# Fitting a minibinder to a cyclin-dependent kinase regulatory subunit

How does a small protein grip a surface that is both oily and polar? On the cyclin-dependent kinases regulatory subunit of Caenorhabditis briggsae, strands bearing tyrosine and histidine rings lie between loops carrying acidic side chains. Covering such a site displaces water, so a binder has to make up for the hydrogen bonds it interrupts.

Target sequence: MTTGSNDFYYSNKYEDDEYEYRHVHVTKDVAKLIPKNRLMSETEWRSLGIQQSPGWIHYMIHGPERHVLLFRRPLPNAQKTVRGGGGTSAVGVR

Starting binder, 87 residues: SENVVIEVSEKREGERVPKGLSIRDPDGDVILRIFINQTPKGVTAALEPLGVSPARVRRLVLAAIRRFRRRPRLRRALEAVYARLLQ

Here is the predicted structure of the unmutated complex.
């Protein structure tokens, strides 16, 4: 499947106890299309030709090298902690 | 001391620490990238050396620590990176 046909670099993954991370180097021409002051949605970065599995969140643009996009996604165990207080705040302590 | 230029990502609204550094030699070529992530439980980093030895990577991280000594949160994150390089 050919999508975008760009010579991008996809880094190895790295992780902490909550997320795994990766960064992608897009080409300089594609970098011109990246919003300067906001993060991109999945639809947006896929439209640039970035191909990776679902769940990756663009969480940072690296300003010194704007072609370097940083992605993270929750680890399976970490998803248990992302439900937020709304659900757990209704649980009384007995 | 290293003869380099150290550039950091601009802090985004609500963030406490820039999460990326690019270190350039005097010719302007990037020789090391550092991406730092902090959670309540700790600090992780990805380092991409470009043609530099592990010993020089350690010196470059020390240079960054020195450069940002007056930015305590960034300095502490870089110190955590340095400590992991010693493992």
């Amino acid at each position: 499947m050919t999508t975008g046909s760009n010579d991008f670099y996809y880094s190895n993954k790295y992780e902490d106890d909550e997320y795994e991370y990766r960064h992608v180097h897009v080409t300089k021409d594609v970098a011109k299309l990246i919003p300067k002051n906001r993060l991109m949605s999945e639809t947006e970065w896929r439209s640039l030709g970035i191909q990776q599995s679902p769940g990756w969140i663009h969480y940072m643009i690296h300003g010194p090298e704007r072609h370097v996009l940083l992605f993270r996604r929750p680890l399976p165990n970490a998803q248990k902690t992302v439900r937020g207080g709304g659900g757990t705040s209704a649980v009384g302590v007995r | 001391s290293e003869n380099v230029v150290i550039e950091v990502s601009e802090k985004r609204e609500g963030e406490r620490v820039p999460k990326g550094l690019s270190i350039r030699d005097p010719d302007g070529d990037v020789i090391l990238r550092i991406f730092i992530n902090q959670t309540p439980k700790g600090v992780t980093a990805a380092l991409e050396p470009l043609g530099v030895s592990p010993a020089r990577v350690r010196r470059l991280v020390l240079a960054a620590i020195r450069r940002f000594r007056r930015r305590p949160r960034l300095r502490r994150a870089l110190e955590a990176v340095y400590a992991r390089l010693l493992q």

All structures and outcomes here are computed, and none has been confirmed by experiment.

The starting binder meets the target mainly through four strands, with its Phe35 resting against the target's His23, His62 and Leu70. Each step edits the parent sequence, meaning the best binder so far.

## Step 1: Asn37Phe/Pro40His

This pair is predicted to strengthen binding. In binder strand 3, Asn37 packs against target Tyr21, whereas Phe37 also reaches target Tyr14 and Asp16 in a shifted pose. Binder loop position 40 gives up a faint contact with target Glu18. The broader coverage by a ring is the likelier cause, although neither edit is tested alone. Both enter the parent sequence.

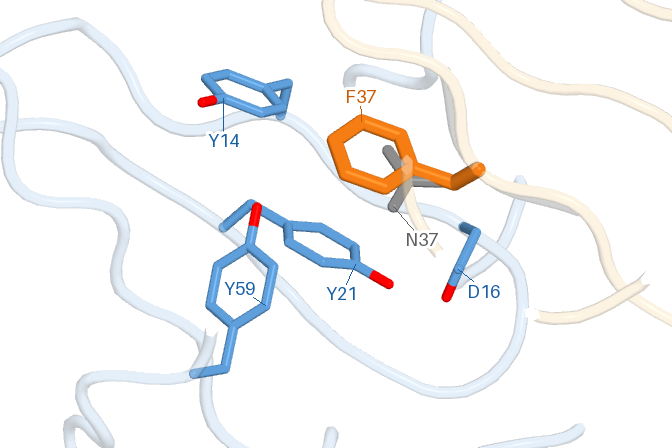
Asn37Phe with the old binder overlaid on the new pose, showing the old side chain in gray, the new in orange, and target Tyr14, Asp16, Tyr21 and Tyr59 in blue. In every panel, a dashed line is a polar contact in that particular model; a bond that most other predictions lack is treated as absent in the text.

## Step 2: Ser9Val/Ala46His/Gly51Trp

The variant scores far below the parent sequence and is dropped. Beforehand, binder Ser9 in strand 1 lies against target His62, binder Ala46 in strand 4 meets target Tyr14, and the loop glycine has no steady partner. Afterward, the binder cannot be placed reliably, so its new contacts are unknown.

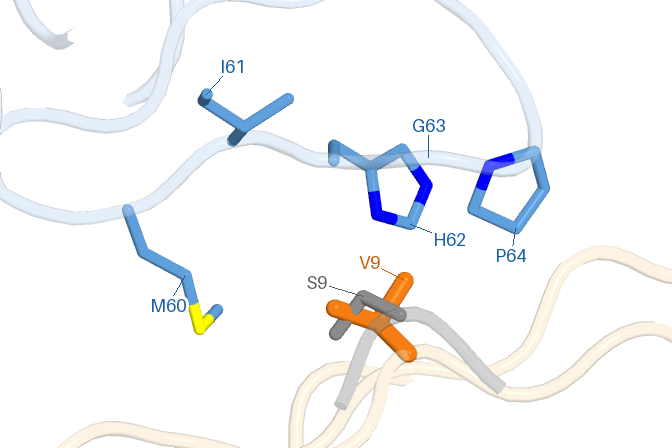
Ser9Val beside the target stretch from Met60 to Pro64.

## Step 3: Leu47Val/Arg84Ala

These edits are predicted to weaken binding sharply and are discarded. Val47 in binder strand 4 only grazes the target, as the leucine does, while Ala84 in binder helix 2 settles against target Thr88, which the arginine merely brushes. The pose moves, costing binder Ser9 and Arg33 their packing against target His62 and Glu65. Those losses may outweigh the packing gained by binder Val17 and Pro18.

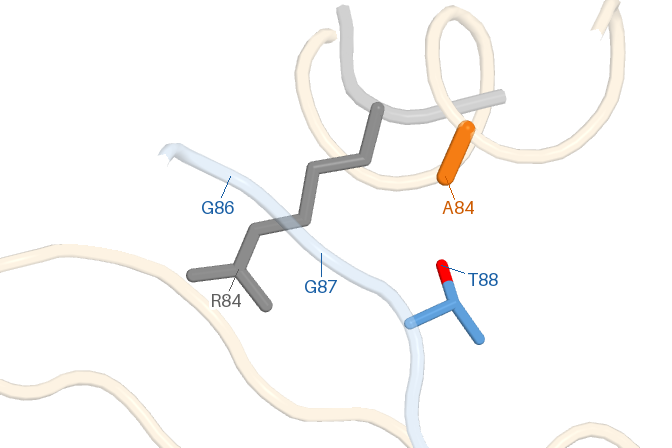
Arg84Ala near target Gly86, Gly87 and Thr88.

## Step 4: Ser9Trp/Pro49Glu

In silico, this pair underperforms badly, and the parent sequence stays. No dependable pose emerges. Tryptophan may be too bulky for the serine's place beside target His62, though replacing Pro49, which has no steady target contact, could also alter binder strand 4.

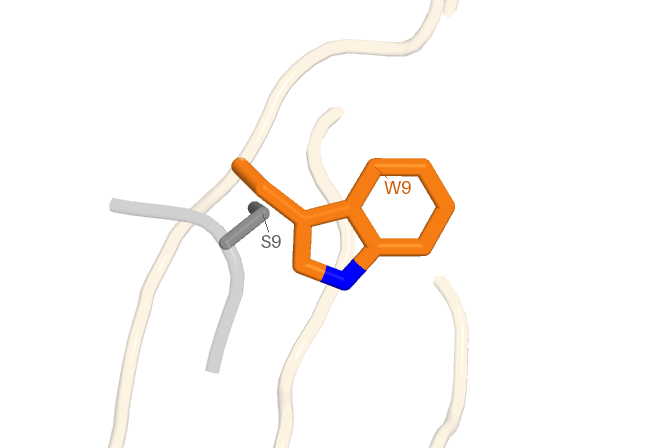
Ser9Trp, with the old binder superimposed on the new pose and no target residue close enough to draw.

## Step 5: Ala46Tyr/Glu48Leu

The result is expected to be a much weaker binder and is set aside. In the parent sequence, Ala46 touches target Tyr14 and Glu48 hydrogen bonds to target His23. A leucine side chain cannot make that bond, which is one plausible cause, but the new pose is too uncertain to confirm it.

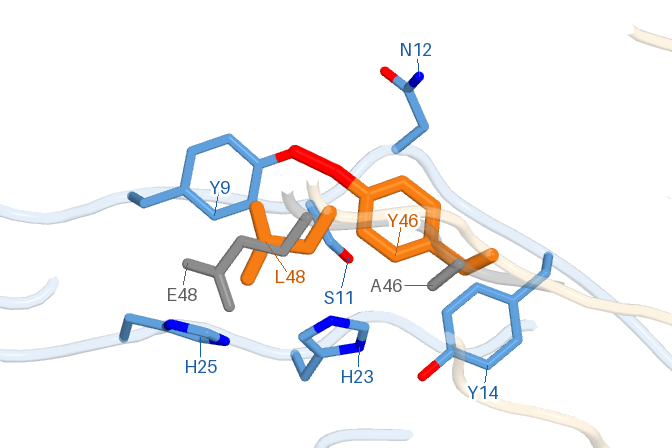
Ala46Tyr/Glu48Leu in an overlay, with target residues including Tyr9, Tyr14, His23 and His25.

## Step 6: Phe37Pro/Leu50Ala

This variant scores about level with the parent sequence, which is retained. Binder Pro37 keeps the phenylalanine's contacts with target Asp16 and Tyr21 and trades target Tyr14 for Glu15. Binder loop position 50 has no lasting partner either way. As the pose shifts, binder Glu10 and Arg12 gain packing against target Ile61 and Met60, perhaps offsetting losses nearby.

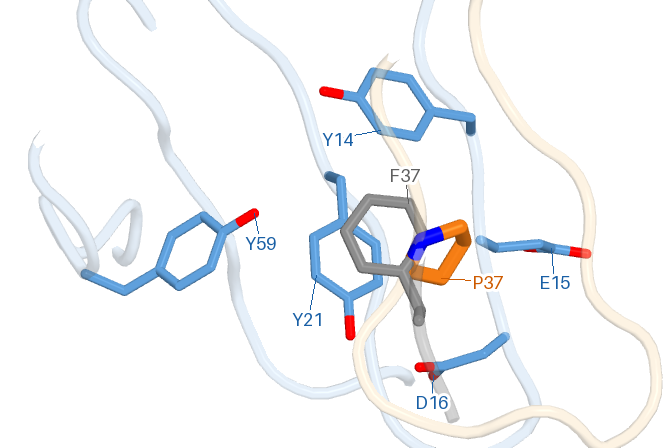
Phe37Pro among target Tyr14, Glu15, Asp16, Tyr21 and Tyr59.

## Step 7: Arg24Trp/Arg33Asn/Thr44Leu

Predicted binding falls steeply, so none of these edits is kept. In the parent sequence, Arg24 hydrogen bonds to the backbone of target Pro64, Arg33 forms a salt bridge with target Glu65, and Thr44 rests against target Asp16. The variant has no trustworthy pose, but removing two positive charges beside an acidic loop is plausibly costly.

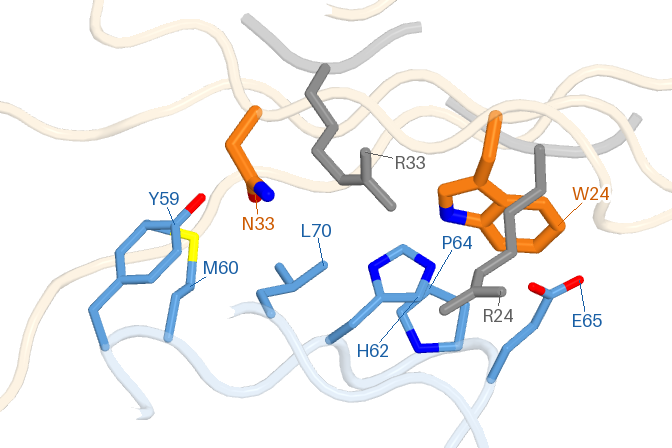
Arg24Trp and Arg33Asn in an overlay, with target residues including His62, Pro64 and Glu65.

## Step 8: Ser9Asp/Thr44Ile/Ala45Thr

This combination scores far below the parent sequence and goes no further. The original residues touch target His62, Asp16 and, faintly, Ser89, respectively, while their replacements cannot be located with confidence. Aspartate might be unwelcome near the loop bearing target Glu65, though any of the edits could be responsible.

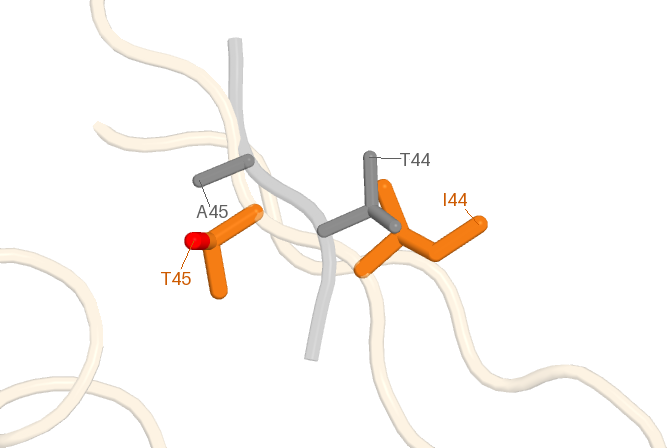
Thr44Ile and Ala45Thr in an overlay, with no target residue within drawing range.

## Step 9: Val8Trp/Arg33Tyr/Ala46His

A much weaker binder is expected from these edits, and the parent sequence stands. Binder Val8 only skims target Pro64, whereas Arg33 and Ala46 engage target Glu65 and Tyr14. The new arrangement is unresolved, but a neutral tyrosine cannot replace the arginine's salt bridge, which may contribute.

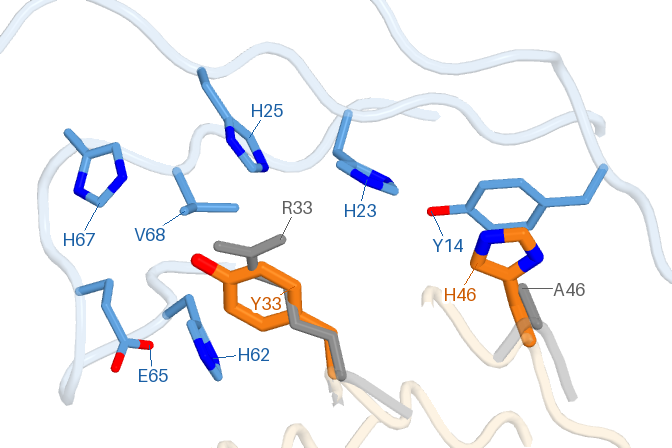
Arg33Tyr and Ala46His with target residues including Tyr14, His23, His25 and Glu65.

## Step 10: Arg33His/Pro49Tyr

The pair underperforms heavily in silico and is rejected. It gives no reliable pose. Of the two original residues, only Arg33 holds the target steadily, and histidine, shorter and mostly uncharged, is probably a poorer partner for target Glu65. An effect of losing the proline remains possible.

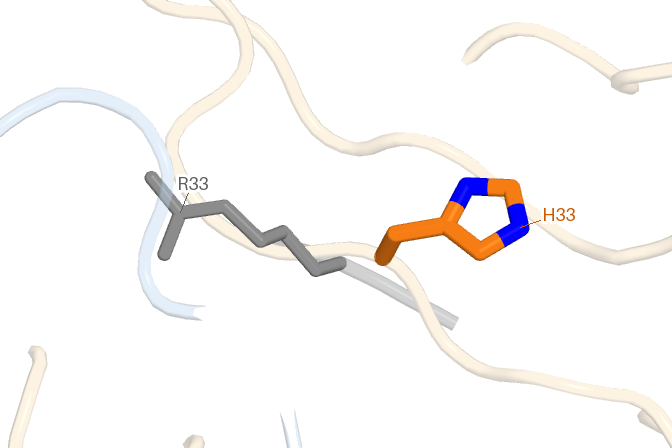
Arg33His in an overlay, with no target residue near enough to show.

## Step 11: Ala46Phe/Arg84Gln

Together these edits are predicted to strengthen binding greatly, and both join the parent sequence. Binder Phe46 keeps the alanine's contact with target Tyr14 and adds target His23, while binder position 84 loses its slight touch on target Thr88. In the shifted pose, binder Phe37 reaches target Tyr59, and binder Arg33 stops packing against target Glu65.

A nonpolar ring bridging two target rings is an appealing explanation. Histidine and tyrosine at this position appear only in poorly scoring variants, perhaps because their polar groups fit badly, or perhaps because of the accompanying edits.

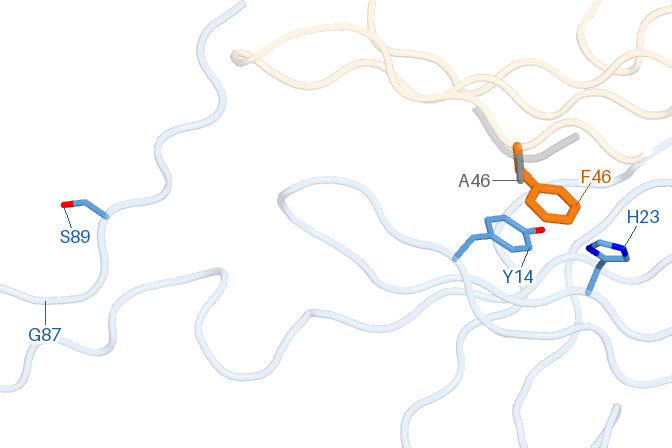
Ala46Phe beside target Tyr14, His23, Gly87 and Ser89.

## Step 12: Glu7Lys/Gly20Asn

The variant scores far below the new parent sequence and is dropped. Binder position 7 still lies against target Pro64, and Asn20 in binder strand 2 packs against target Met60, which the glycine hardly reaches. Despite some gains elsewhere, binder Ser22 and Val30 lose their packing against target Glu65, and binder Arg24 loses its hydrogen bond to the target backbone. The reversed charge or added bulk may disturb the fit around this loop.

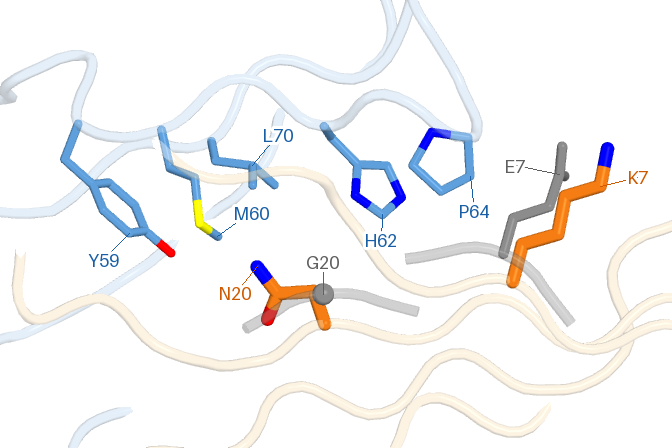
Glu7Lys/Gly20Asn with target Tyr59, Met60, His62, Pro64 and Leu70.

## Step 13: Ala45Ser/Pro54Arg

Binding is predicted to weaken substantially, leaving the parent sequence unchanged. Neither position, in binder strand 4 and helix 1, has a steady target contact before or after, so direct contacts do not explain the result. Elsewhere, binder Ser9 gains hydrogen bonds to the target backbone, while binder Phe37 leaves target Tyr59 and binder Thr39 loses its bond to target Asp17.

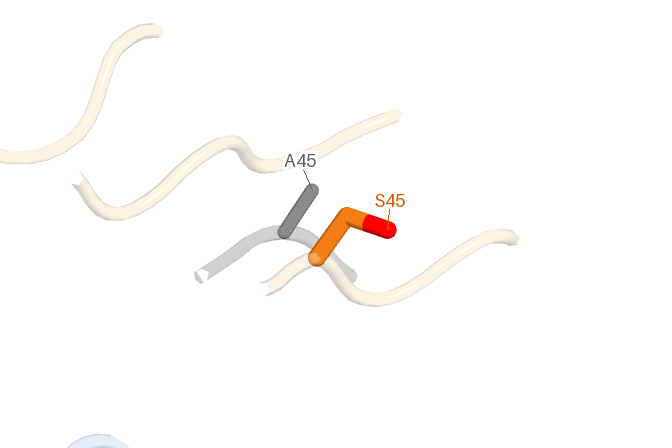
Ala45Ser, with no target residue close enough to appear.

## Step 14: Pro18Trp/Phe37Lys

This pair underperforms by a wide margin in silico and is discarded. In the parent sequence, Pro18 sits against target Tyr59 and Met60, and Phe37 against target Tyr14, Tyr21 and Tyr59. No convincing pose remains. A charged lysine may suit that cluster less than nonpolar phenylalanine or proline, and the tryptophan may crowd its neighbors.

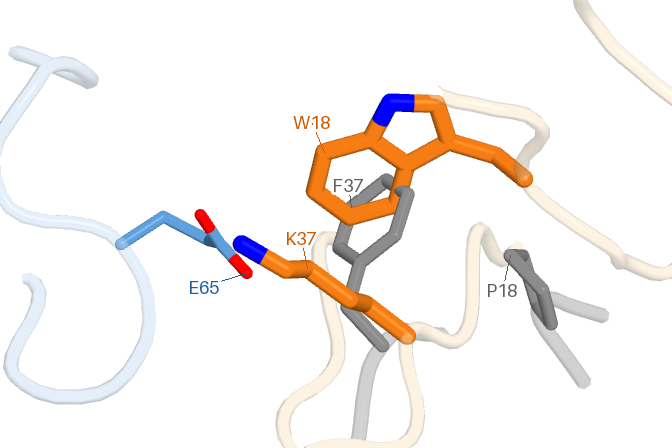
Pro18Trp/Phe37Lys in an overlay, with target Glu65.

## Step 15: Ser9Ala/Pro18Asn/Lys19Trp

The variant outperforms the parent sequence in silico, and all three edits are kept. Binder Ala9 and Asn18 only brush the region around target Met60, where their predecessors pack more closely, and binder Trp19 touches that methionine as lightly as the lysine does.

The benefit therefore seems indirect. The pose shifts so that binder Lys11 hydrogen bonds to the backbone of target Tyr59 and packs against target Met60, while binder Glu13 forms a salt bridge with target Arg72. These gains may outweigh packing lost by binder Phe37 and Thr39.

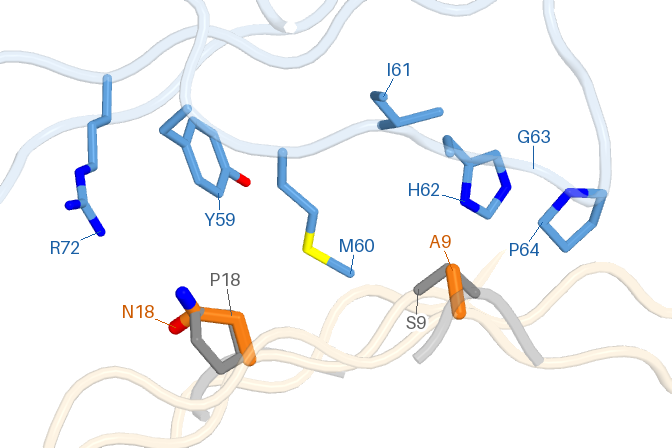
Ser9Ala and Pro18Asn in an overlay, with target Tyr59 through Pro64 and Arg72.

## What this target wants from a binder

The best design carries Ser9Ala/Pro18Asn/Lys19Trp/Asn37Phe/Pro40His/Ala46Phe/Arg84Gln. It scores far above the starting binder, and its interface is predicted with confidence.

Final sequence: SENVVIEVAEKREGERVNWGLSIRDPDGDVILRIFIFQTHKGVTAFLEPLGVSPARVRRLVLAAIRRFRRRPRLRRALEAVYAQLLQ

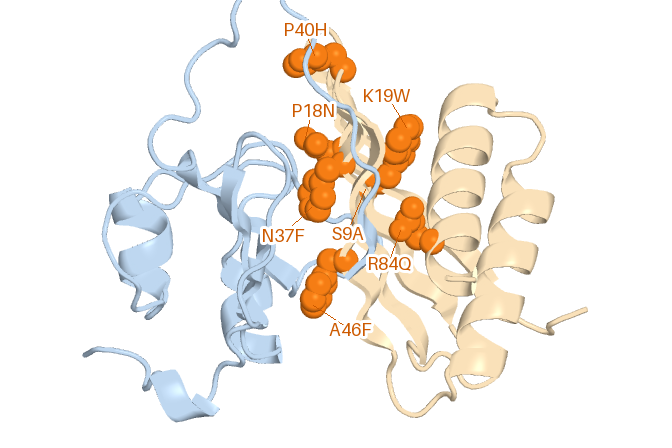
The final complex, with the target in pale blue, the binder in pale orange and side chains that differ from the start as orange spheres.

The predictions favor a nonpolar center. Binder Phe35, Phe37 and Phe46 all touch target Tyr14 and between them cover target Tyr21, His23, His62 and Leu70, although proline appears tolerable at binder position 37. Alongside, binder Ala45 and Leu47 pair backbone to backbone with target Gly92 and Arg94.

Around that center, they favor complementary polar groups. Binder Ser22 and Arg33 hold target Glu65, binder Arg24 bonds to the backbone of target Pro64, and binder Glu48 bonds to target Tyr9 and His23. Salt bridges join binder Arg16 to target Asp16 and Glu18, and binder Glu13 to target Arg72.

They disfavor designs that replace binder Arg33 or Glu48, put lysine at position 37, or use valine, aspartate or tryptophan at position 9 in place of a small serine or alanine. Phenylalanine is the only ring tried at position 46 that accompanies a gain. Because every edit comes with others, each of these preferences is an inference.